Designing a nanobody against an HNH endonuclease family protein

Target, an HNH endonuclease family protein from Gammaproteobacteria: MEHIFPQTPDDPYWCERFGHLNEQERRYLTHSLGNLLPLSRSKNSALQNDSFPQKVNNGTGVGYYNGSVSENEVAQNTDWTPNKILERGLELLRFMEHRWNIPLGDSEFKIRLLHADKFELKSN

Starting nanobody: EVQLVESGGGLVQPGGSLRLSCAASGFFFVLYKMAWFRQAPGKEREFVAESAYDETPKYGASVVGRFTMSRDDSKNTVYLQMNSLRAEDTAVYYCAARRVVSSSSEYSYWGQGTLVTVSS

In silico complex, binder last:
């Protein structure tokens, strides 16, 4: 399982976008549904903790841009931010609700199901 | 600091159209329900529309069928497309936000407003 915002976010790209969050918030986002992407073990190893643009296309033909449907959908984003992670988590829940006709409730229920209701207001 | 900044207001003739925008910052946009309210001189503030992420918007009875609210979560922006405008739509239009998960139904954040005038 790929962590798009990586568990070890050494690249300045990640600091610029997630550095205003505390450690608990970053840890939550790293493991959030919206940040997880199924990859082959070899592709996951190749992309490691790279910036999001490099994960999309590392310049050698490896990346999300030429992978599965899920990888290609993620690759449509030009940037990867805390808001994108939360947005994708909600989108995935809505997809599951529609795909399997399972009532997951309104946006309040989905936000609680993702445990995203614990986020306080954060200035960027 | 939370900011909601409306734009797109102006003078328009009856039957015309306008599109309002509200740019938001300072919070995780997808966790907030966004709304449009309006207030005409001497009247109470009136609910116009509201939408949470990926939900069908809800509308006030006076505007349903004529106004369309949308969200662009990638730009932290909501829009109000106002069609078939009438003189009674003349008001200051306000953007508002509240957390979807909250103990209160009251909107916590408000913009400065943008004036829409519908007149010949």
């Amino acid at each position: 399982m790929e962590h798009i915002f990586p568990q070890t976010p050494d690249d300045p790209y990640w600091c610029e976008r997630f550095g205003h969050l505390n450690e608990q918030e970053r840890r939550y986002l790293t493991h959030s549904l919206g940040n997880l992407l199924p990859l082959s073990r070899s592709k996951n190893s190749a992309l490691q903790n790279d910036s999001f643009p490099q994960k999309v296309n590392n310049g050698t033909g490896v990346g999300y841009y030429n992978g599965s449907v899920s990888e290609n959908e993620v690759a449509q984003n030009t940037d990867w931010t805390p808001n994108k992670i939360l947005e994708r988590g909600l989108e995935l829940l809505r997809f599951m609700e529609h795909r399997w006709n399972i009532p997951l409730g309104d946006s309040e229920f989905k936000i609680r199901l993702l445990h995203a209701d614990k986020f306080e207001l954060k200035s960027n | 600091e939370v900011q909601l900044v409306e734009s797109g207001g102006g003078l328009v003739q009856p039957g015309g159209s306008l599109r309002l925008s509200c740019a938001a910052s300072g919070f995780f946009f997808v966790l907030y329900k966004m709304a449009w309210f309006r207030q005409a001189p001497g009247k109470e503030r009136e609910f116009v529309a509201e939408s949470a992420y990926d939900e069908t918007p809800k509308y006030g009875a006076s505007v349903v069928g004529r106004f369309t609210m949308s969200r662009d979560d990638s730009k932290n922006t909501v829009y109000l497309q106002m069609n078939s405008l009438r003189a009674e739509d003349t008001a200051v239009y306000y953007c508002a936000a509240r957390r979807v998960v909250s103990s209160s139904s009251e909107y916590s954040y408000w913009g400065q407003g943008t004036l829409v005038t519908v007149s010949s």

The site includes the target's helical residues within P82 to R94 and S107 to D117, and its tail, F119 to N124. Numbering is sequential along each chain, not by an antibody scheme. Every structure and outcome here is computed rather than measured. Each design mutates the baseline, the best binder so far.

The binder's L31 touches target L86 and I111, and its Y53 touches target E87 and L90. Good or bad for binding: L to Y at position 31 with Y to L at position 53?

Result: Bad, as predicted. No reliable pose emerges, so contacts cannot explain the loss.

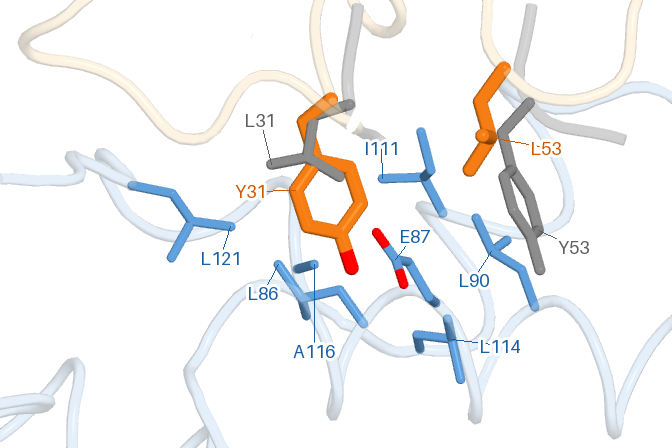
L to Y at position 31 and Y to L at position 53 near target L86 and L90, with old side chains gray, new ones orange and target residues blue. The close-ups each come from a single predicted structure, whose polar contacts are dashed; the discussion ignores those that don't recur across predictions.

The binder's F27 grazes the target's tail, and its D54 forms a salt bridge with target R94. With F to V at position 27 and D to I at position 54, is binding tightened or loosened?

Result: Tightened, by prediction, and this becomes the baseline. V27 makes a backbone hydrogen bond to target S123, while I54 lies against target L90, R94 and K110. Nonpolar packing may be worth more than the salt bridge, though either mutation could be responsible.

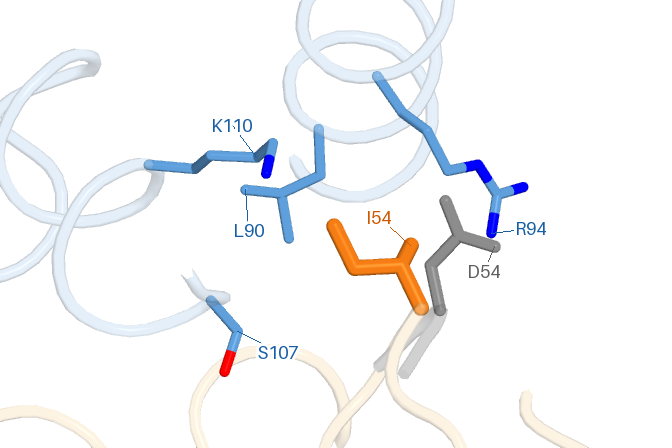
D to I at position 54, near target L90, R94 and K110.

The binder's F28 rests on target P82, L86 and the tail, and its V100 on target S107, E108 and I111. What are F to S at position 28 and V to Y at position 100 likely to do to binding?

Result: Likely diminish it greatly, and the prediction yields no dependable pose. Serine may leave a gap, and tyrosine may crowd the helix.

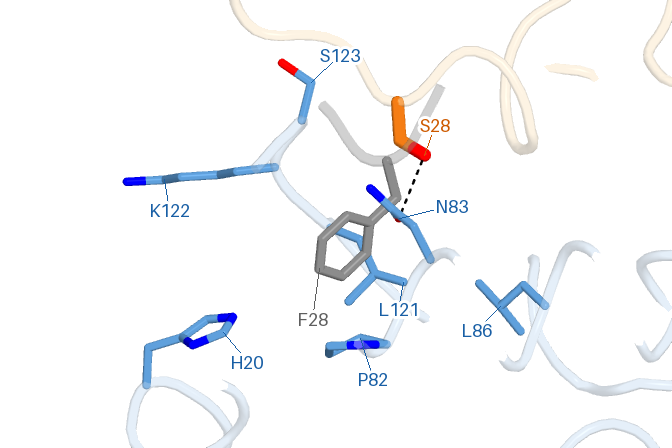
F to S at position 28, near target P82, L86 and L121.

Binder residues V27, V30 and A52 respectively bond to target S123, touch target L86, E87 and L90, and graze target S107. Evaluate V to Q at position 27, V to M at position 30 and A to L at position 52: better binder, worse binder, or equivalent?

Result: A worse predicted binder. Q27 reaches target H20, M30 trades target L90 for N83, and L52 meets target S107. The binder's F28 loses target L121 through S123 and gains F119, suggesting a less favorable fit to the tail.

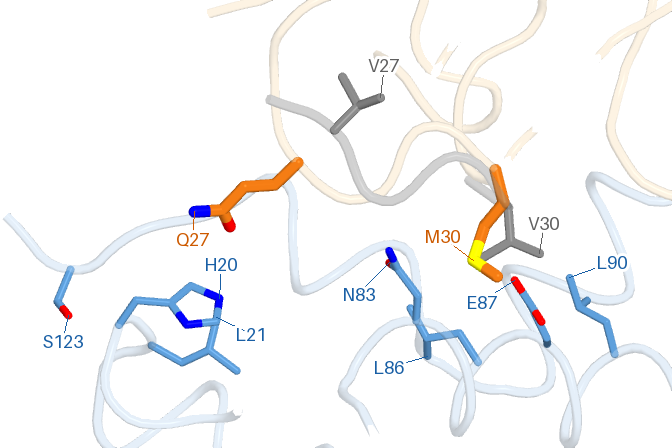
V to M at position 30 and V to Q at position 27, near target H20, N83 and L86.

The binder's F28 and V30 flank target L86, and its E55 hydrogen-bonds to target S107. Good or bad for binding: F to R at position 28, V to P at position 30 and E to D at position 55?

Result: Good, by prediction, and all three enter the baseline. R28 hydrogen-bonds to target H20, N83 and the backbone of L121 and K122. P30 sits on target N83, L86 and E87, and D55 keeps the bonds to target S107. Arginine plausibly ties helix to tail, while proline may stiffen the binder's loop.

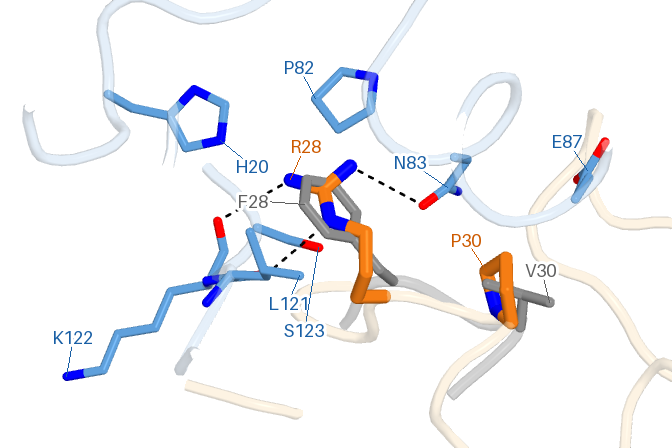
F to R at position 28 and V to P at position 30, near target N83, L121 and K122.

The binder's V27 and R28 both hydrogen-bond to the target's tail. With V to F at position 27 and R to F at position 28, is binding tightened or loosened?

Result: Loosened, by the look of the model. F27 only brushes the tail, and F28 contacts target L21, P82, L86, F119 and L121. That packing apparently cannot replace the lost hydrogen bonds.

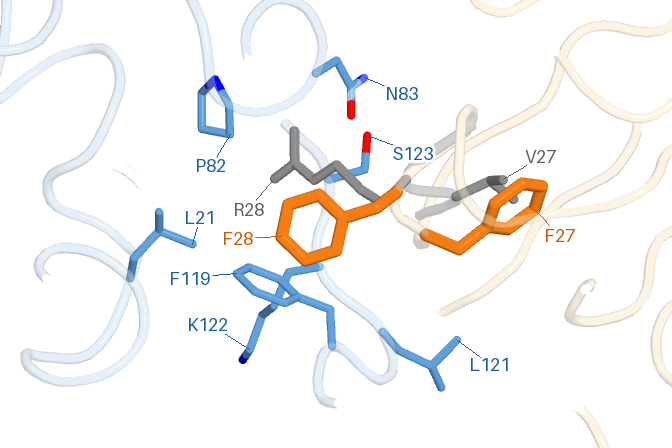
R to F at position 28 and V to F at position 27, near target P82, F119 and L121.

The binder's L31 touches target L86 and I111, and its D55 bonds to target S107 near the like-charged D106. What are L to Y at position 31 and D to Q at position 55 likely to do to binding?

Result: Likely diminish it sharply, with no trustworthy pose predicted. Both designs containing Y31 lose ground, hinting at limited room there, although neither tests it alone.

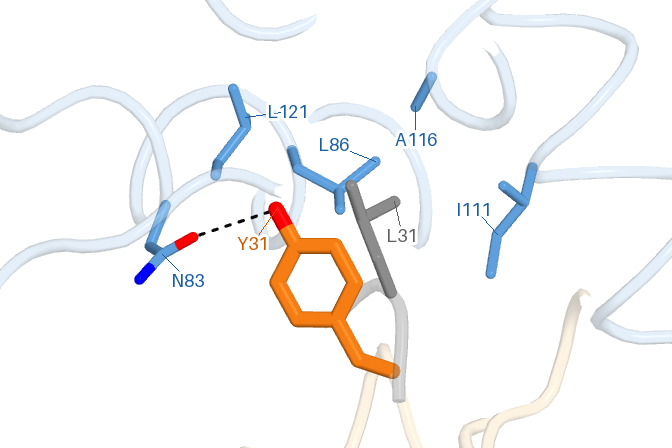
L to Y at position 31, near target L86 and I111.

The binder's D55 and V100 both contact target S107, with V100 also reaching target E108 and I111. Evaluate D to H at position 55 and V to Y at position 100: better binder, worse binder, or equivalent?

Result: A far worse predicted binder, with no settled placement. Tyrosine again may be too bulky, and histidine may disrupt the bonds to target S107.

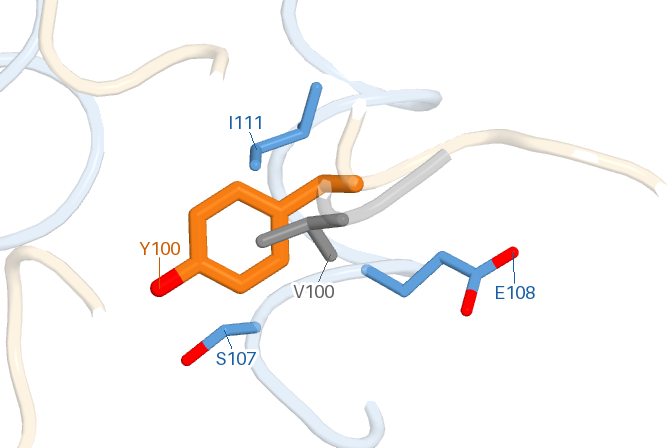
V to Y at position 100, near target S107, E108 and I111.

The binder's V100 lies on target S107, E108 and I111, while its S103 has no lasting contact. Good or bad for binding: V to I at position 100 with S to R at position 103?

Result: Good, as modelled, and both are carried forward. I100 touches the same residues, and R103 finds no steady partner, so the contacts leave the gain unexplained. Isoleucine's extra carbon may fill the space better.

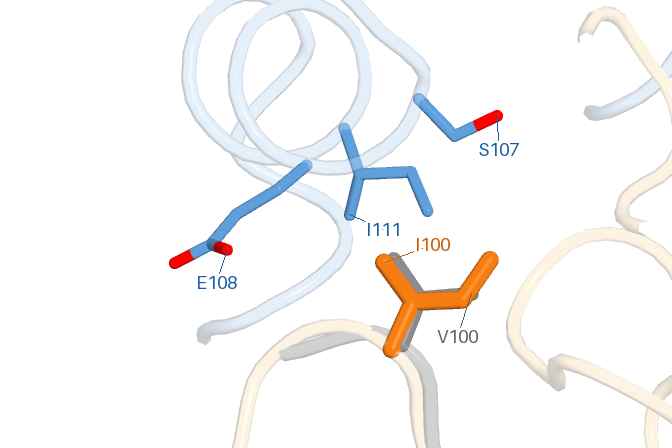
V to I at position 100, near target S107, E108 and I111.

The binder's R28 bonds to target N83 and the tail, and its P30 touches target N83, L86 and E87. With R to F at position 28 and P to V at position 30, is binding tightened or loosened?

Result: Greatly loosened, by prediction. V30 keeps proline's neighbors and adds a backbone bond to target N83, but F28 meets the tail without hydrogen bonds. Losing those bonds and proline's rigidity may both matter.

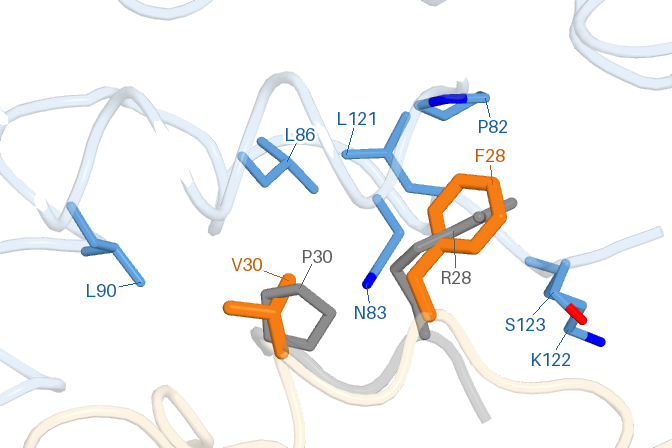
R to F at position 28 and P to V at position 30, near target N83, L121 and K122.

The binder's P30 covers target N83, L86 and E87, and its Y53 hydrogen-bonds to target E91. What are P to A at position 30 and Y to F at position 53 likely to do to binding?

Result: Likely diminish it greatly, the model says. A30 touches only target L86, F53 lacks the hydroxyl for bonding to target E91, and the binder's R28 loses its bond to target N83. Small trims seem to add up.

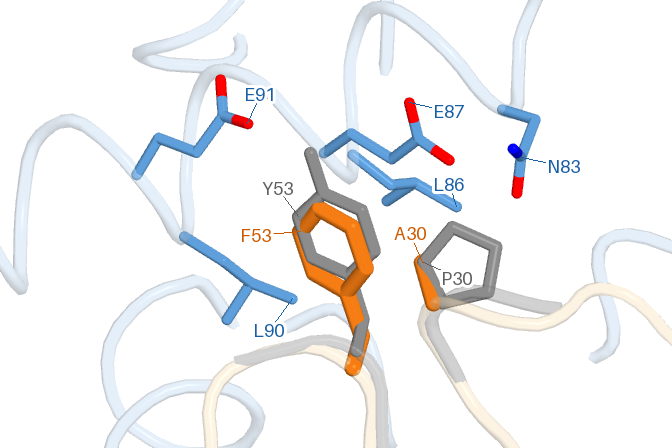
P to A at position 30 and Y to F at position 53, near target L86 and E91.

The binder's I54 contacts target L90, E91, R94 and S107, and its I100 contacts target S107, E108 and I111. Evaluate I to R at position 54 and I to E at position 100: better binder, worse binder, or equivalent?

Result: A much worse predicted binder, in a different pose. R54 grazes target H98, and E100 lands on target L90. In the old pose, each would probably face a like charge, target R94 and E108 respectively.

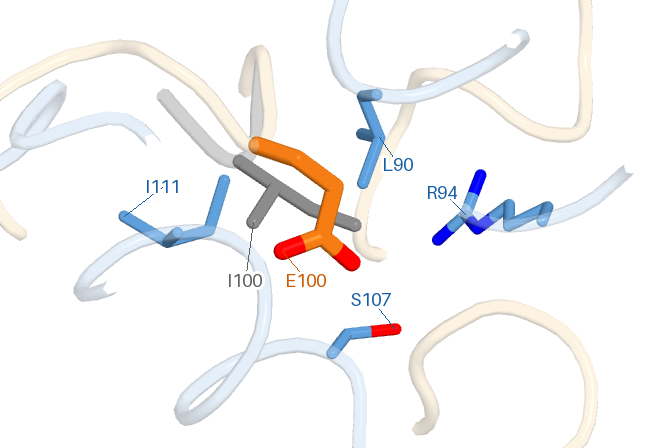
I to E at position 100, with the old binder laid onto the new pose, near target L90, R94 and I111.

The binder's P30 rests on the target helix around L86, and its I100 on the helix around I111. Good or bad for binding: P to N at position 30 with I to V at position 100?

Result: Very bad, as computed. N30 retains only target L86, while V100 keeps isoleucine's partners. The lost contacts point toward position 30, but the smaller valine may contribute.

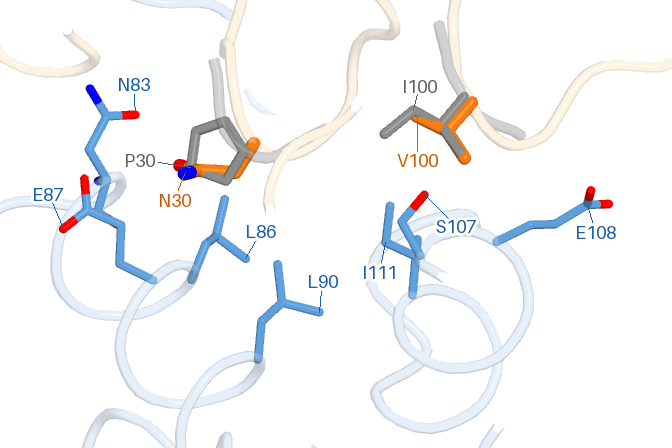
P to N at position 30 and I to V at position 100, near target L86 and I111.

The binder's G26 skims target S123 and N124, and its I100 meets target S107, E108 and I111. With G to L at position 26 and I to F at position 100, is binding tightened or loosened?

Result: Much loosened, by the look of the prediction, which offers no reliable pose. This fits a poor tolerance for rings at position 100, though replacing glycine could also strain its loop.

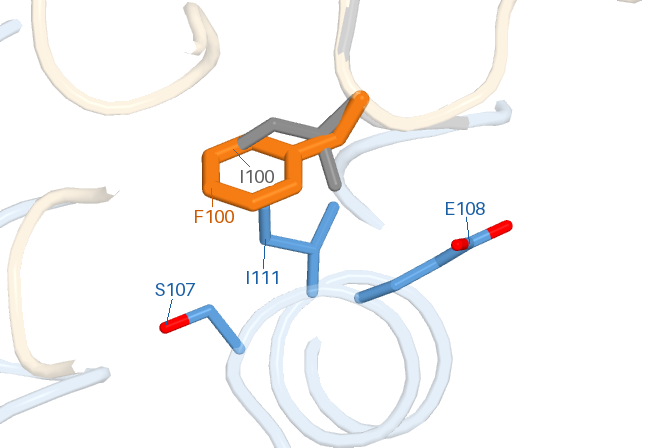
I to F at position 100, near target S107, E108 and I111.

The binder's P30 touches target N83, L86 and E87, and its I54 spans target L90, E91, R94 and S107. What are P to I at position 30 and I to D at position 54 likely to do to binding?

Result: Likely diminish it, by prediction. I30 exchanges target N83 for L90. D54 regains the salt bridge with target R94 but gives up the other packing, and the binder's Y53 loses target E87 and E91. The charge pair seems insufficient compensation.

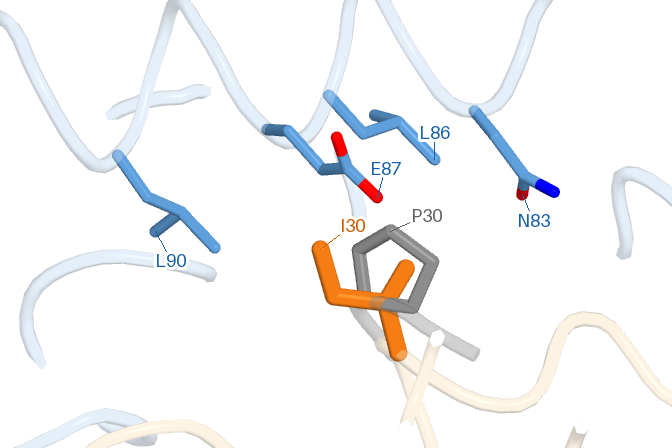
P to I at position 30, near target N83, L86, E87 and L90.

Binder residues R28, P30 and I54 engage the target's tail, N83 and L90 respectively, among other contacts. Evaluate R to F at position 28, P to V at position 30 and I to D at position 54: better binder, worse binder, or equivalent?

Result: A far worse predicted binder. F28 packs broadly, V30 shifts toward target L90, and D54 pairs with target R94 and K110 but nears the acidic E97. Hydrogen bonds from binder positions 28 and 53 disappear, which may outweigh the salt bridges.

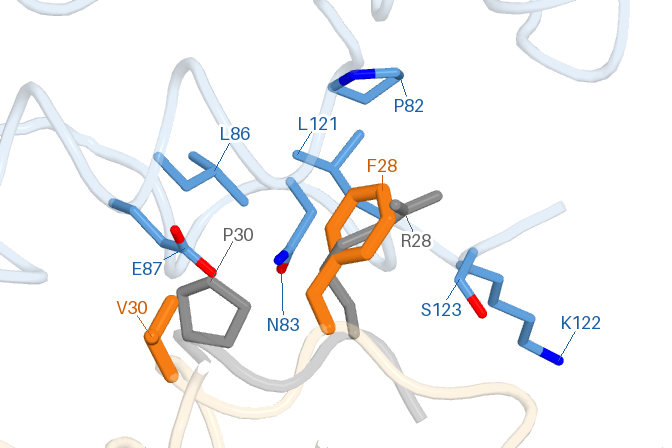
R to F at position 28 and P to V at position 30, near target P82, L86 and K122.

The binder's R28 bonds to target N83 and the tail, its F29 grazes target N83, and its R99 bonds to the backbone of target F119 and E120. Good or bad for binding: R to K at position 28, F to Y at position 29 and R to K at position 99?

Result: Very bad, as modelled. K28 merely touches target L121 and S123, Y29 remains peripheral, and K99 forms a salt bridge with target E120. Charge is preserved, so arginine's branched array of hydrogen-bond donors is probably what is missed.

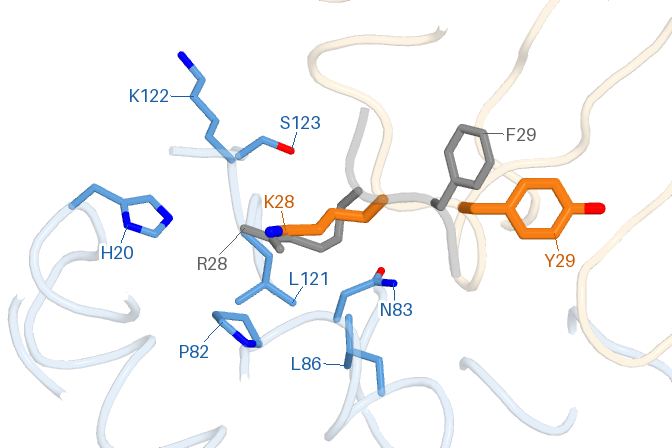
R to K at position 28 and F to Y at position 29, near target N83, L121 and S123.

The best design overall carries V27, R28, P30, I54, D55, I100 and R103, and is predicted to bind far better than the start, with a confidently modelled interface: EVQLVESGGGLVQPGGSLRLSCAASGVRFPLYKMAWFRQAPGKEREFVAESAYIDTPKYGASVVGRFTMSRDDSKNTVYLQMNSLRAEDTAVYYCAARRIVSRSSEYSYWGQGTLVTVSS

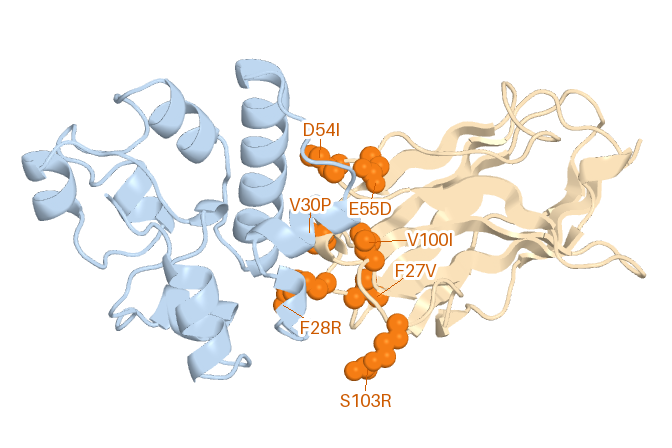
The final complex, with the target pale blue, the binder pale orange and side chains that differ from the start as orange spheres.

The predictions favor a binder that packs compactly on the target's helices and hydrogen-bonds to its tail, though mutations made in groups leave individual roles inferred. In CDR1, they favor arginine at 28 for target N83 and the tail backbone, proline at 30 against target N83, L86 and E87, and leucine at 31 against target L86 and I111. In CDR2, they favor tyrosine at 53 for target E91, isoleucine at 54 against target L90 and R94, and aspartate at 55 for target S107. In CDR3, the binder's R99 holds the tail backbone, while its aliphatic I100 and V101 cover target E108 and I111.

The predictions argue against aromatic rings at binder positions 31 and 100, charges at 54 and 100, replacing the proline at 30, and treating lysine as a substitute for the arginines at 28 and 99.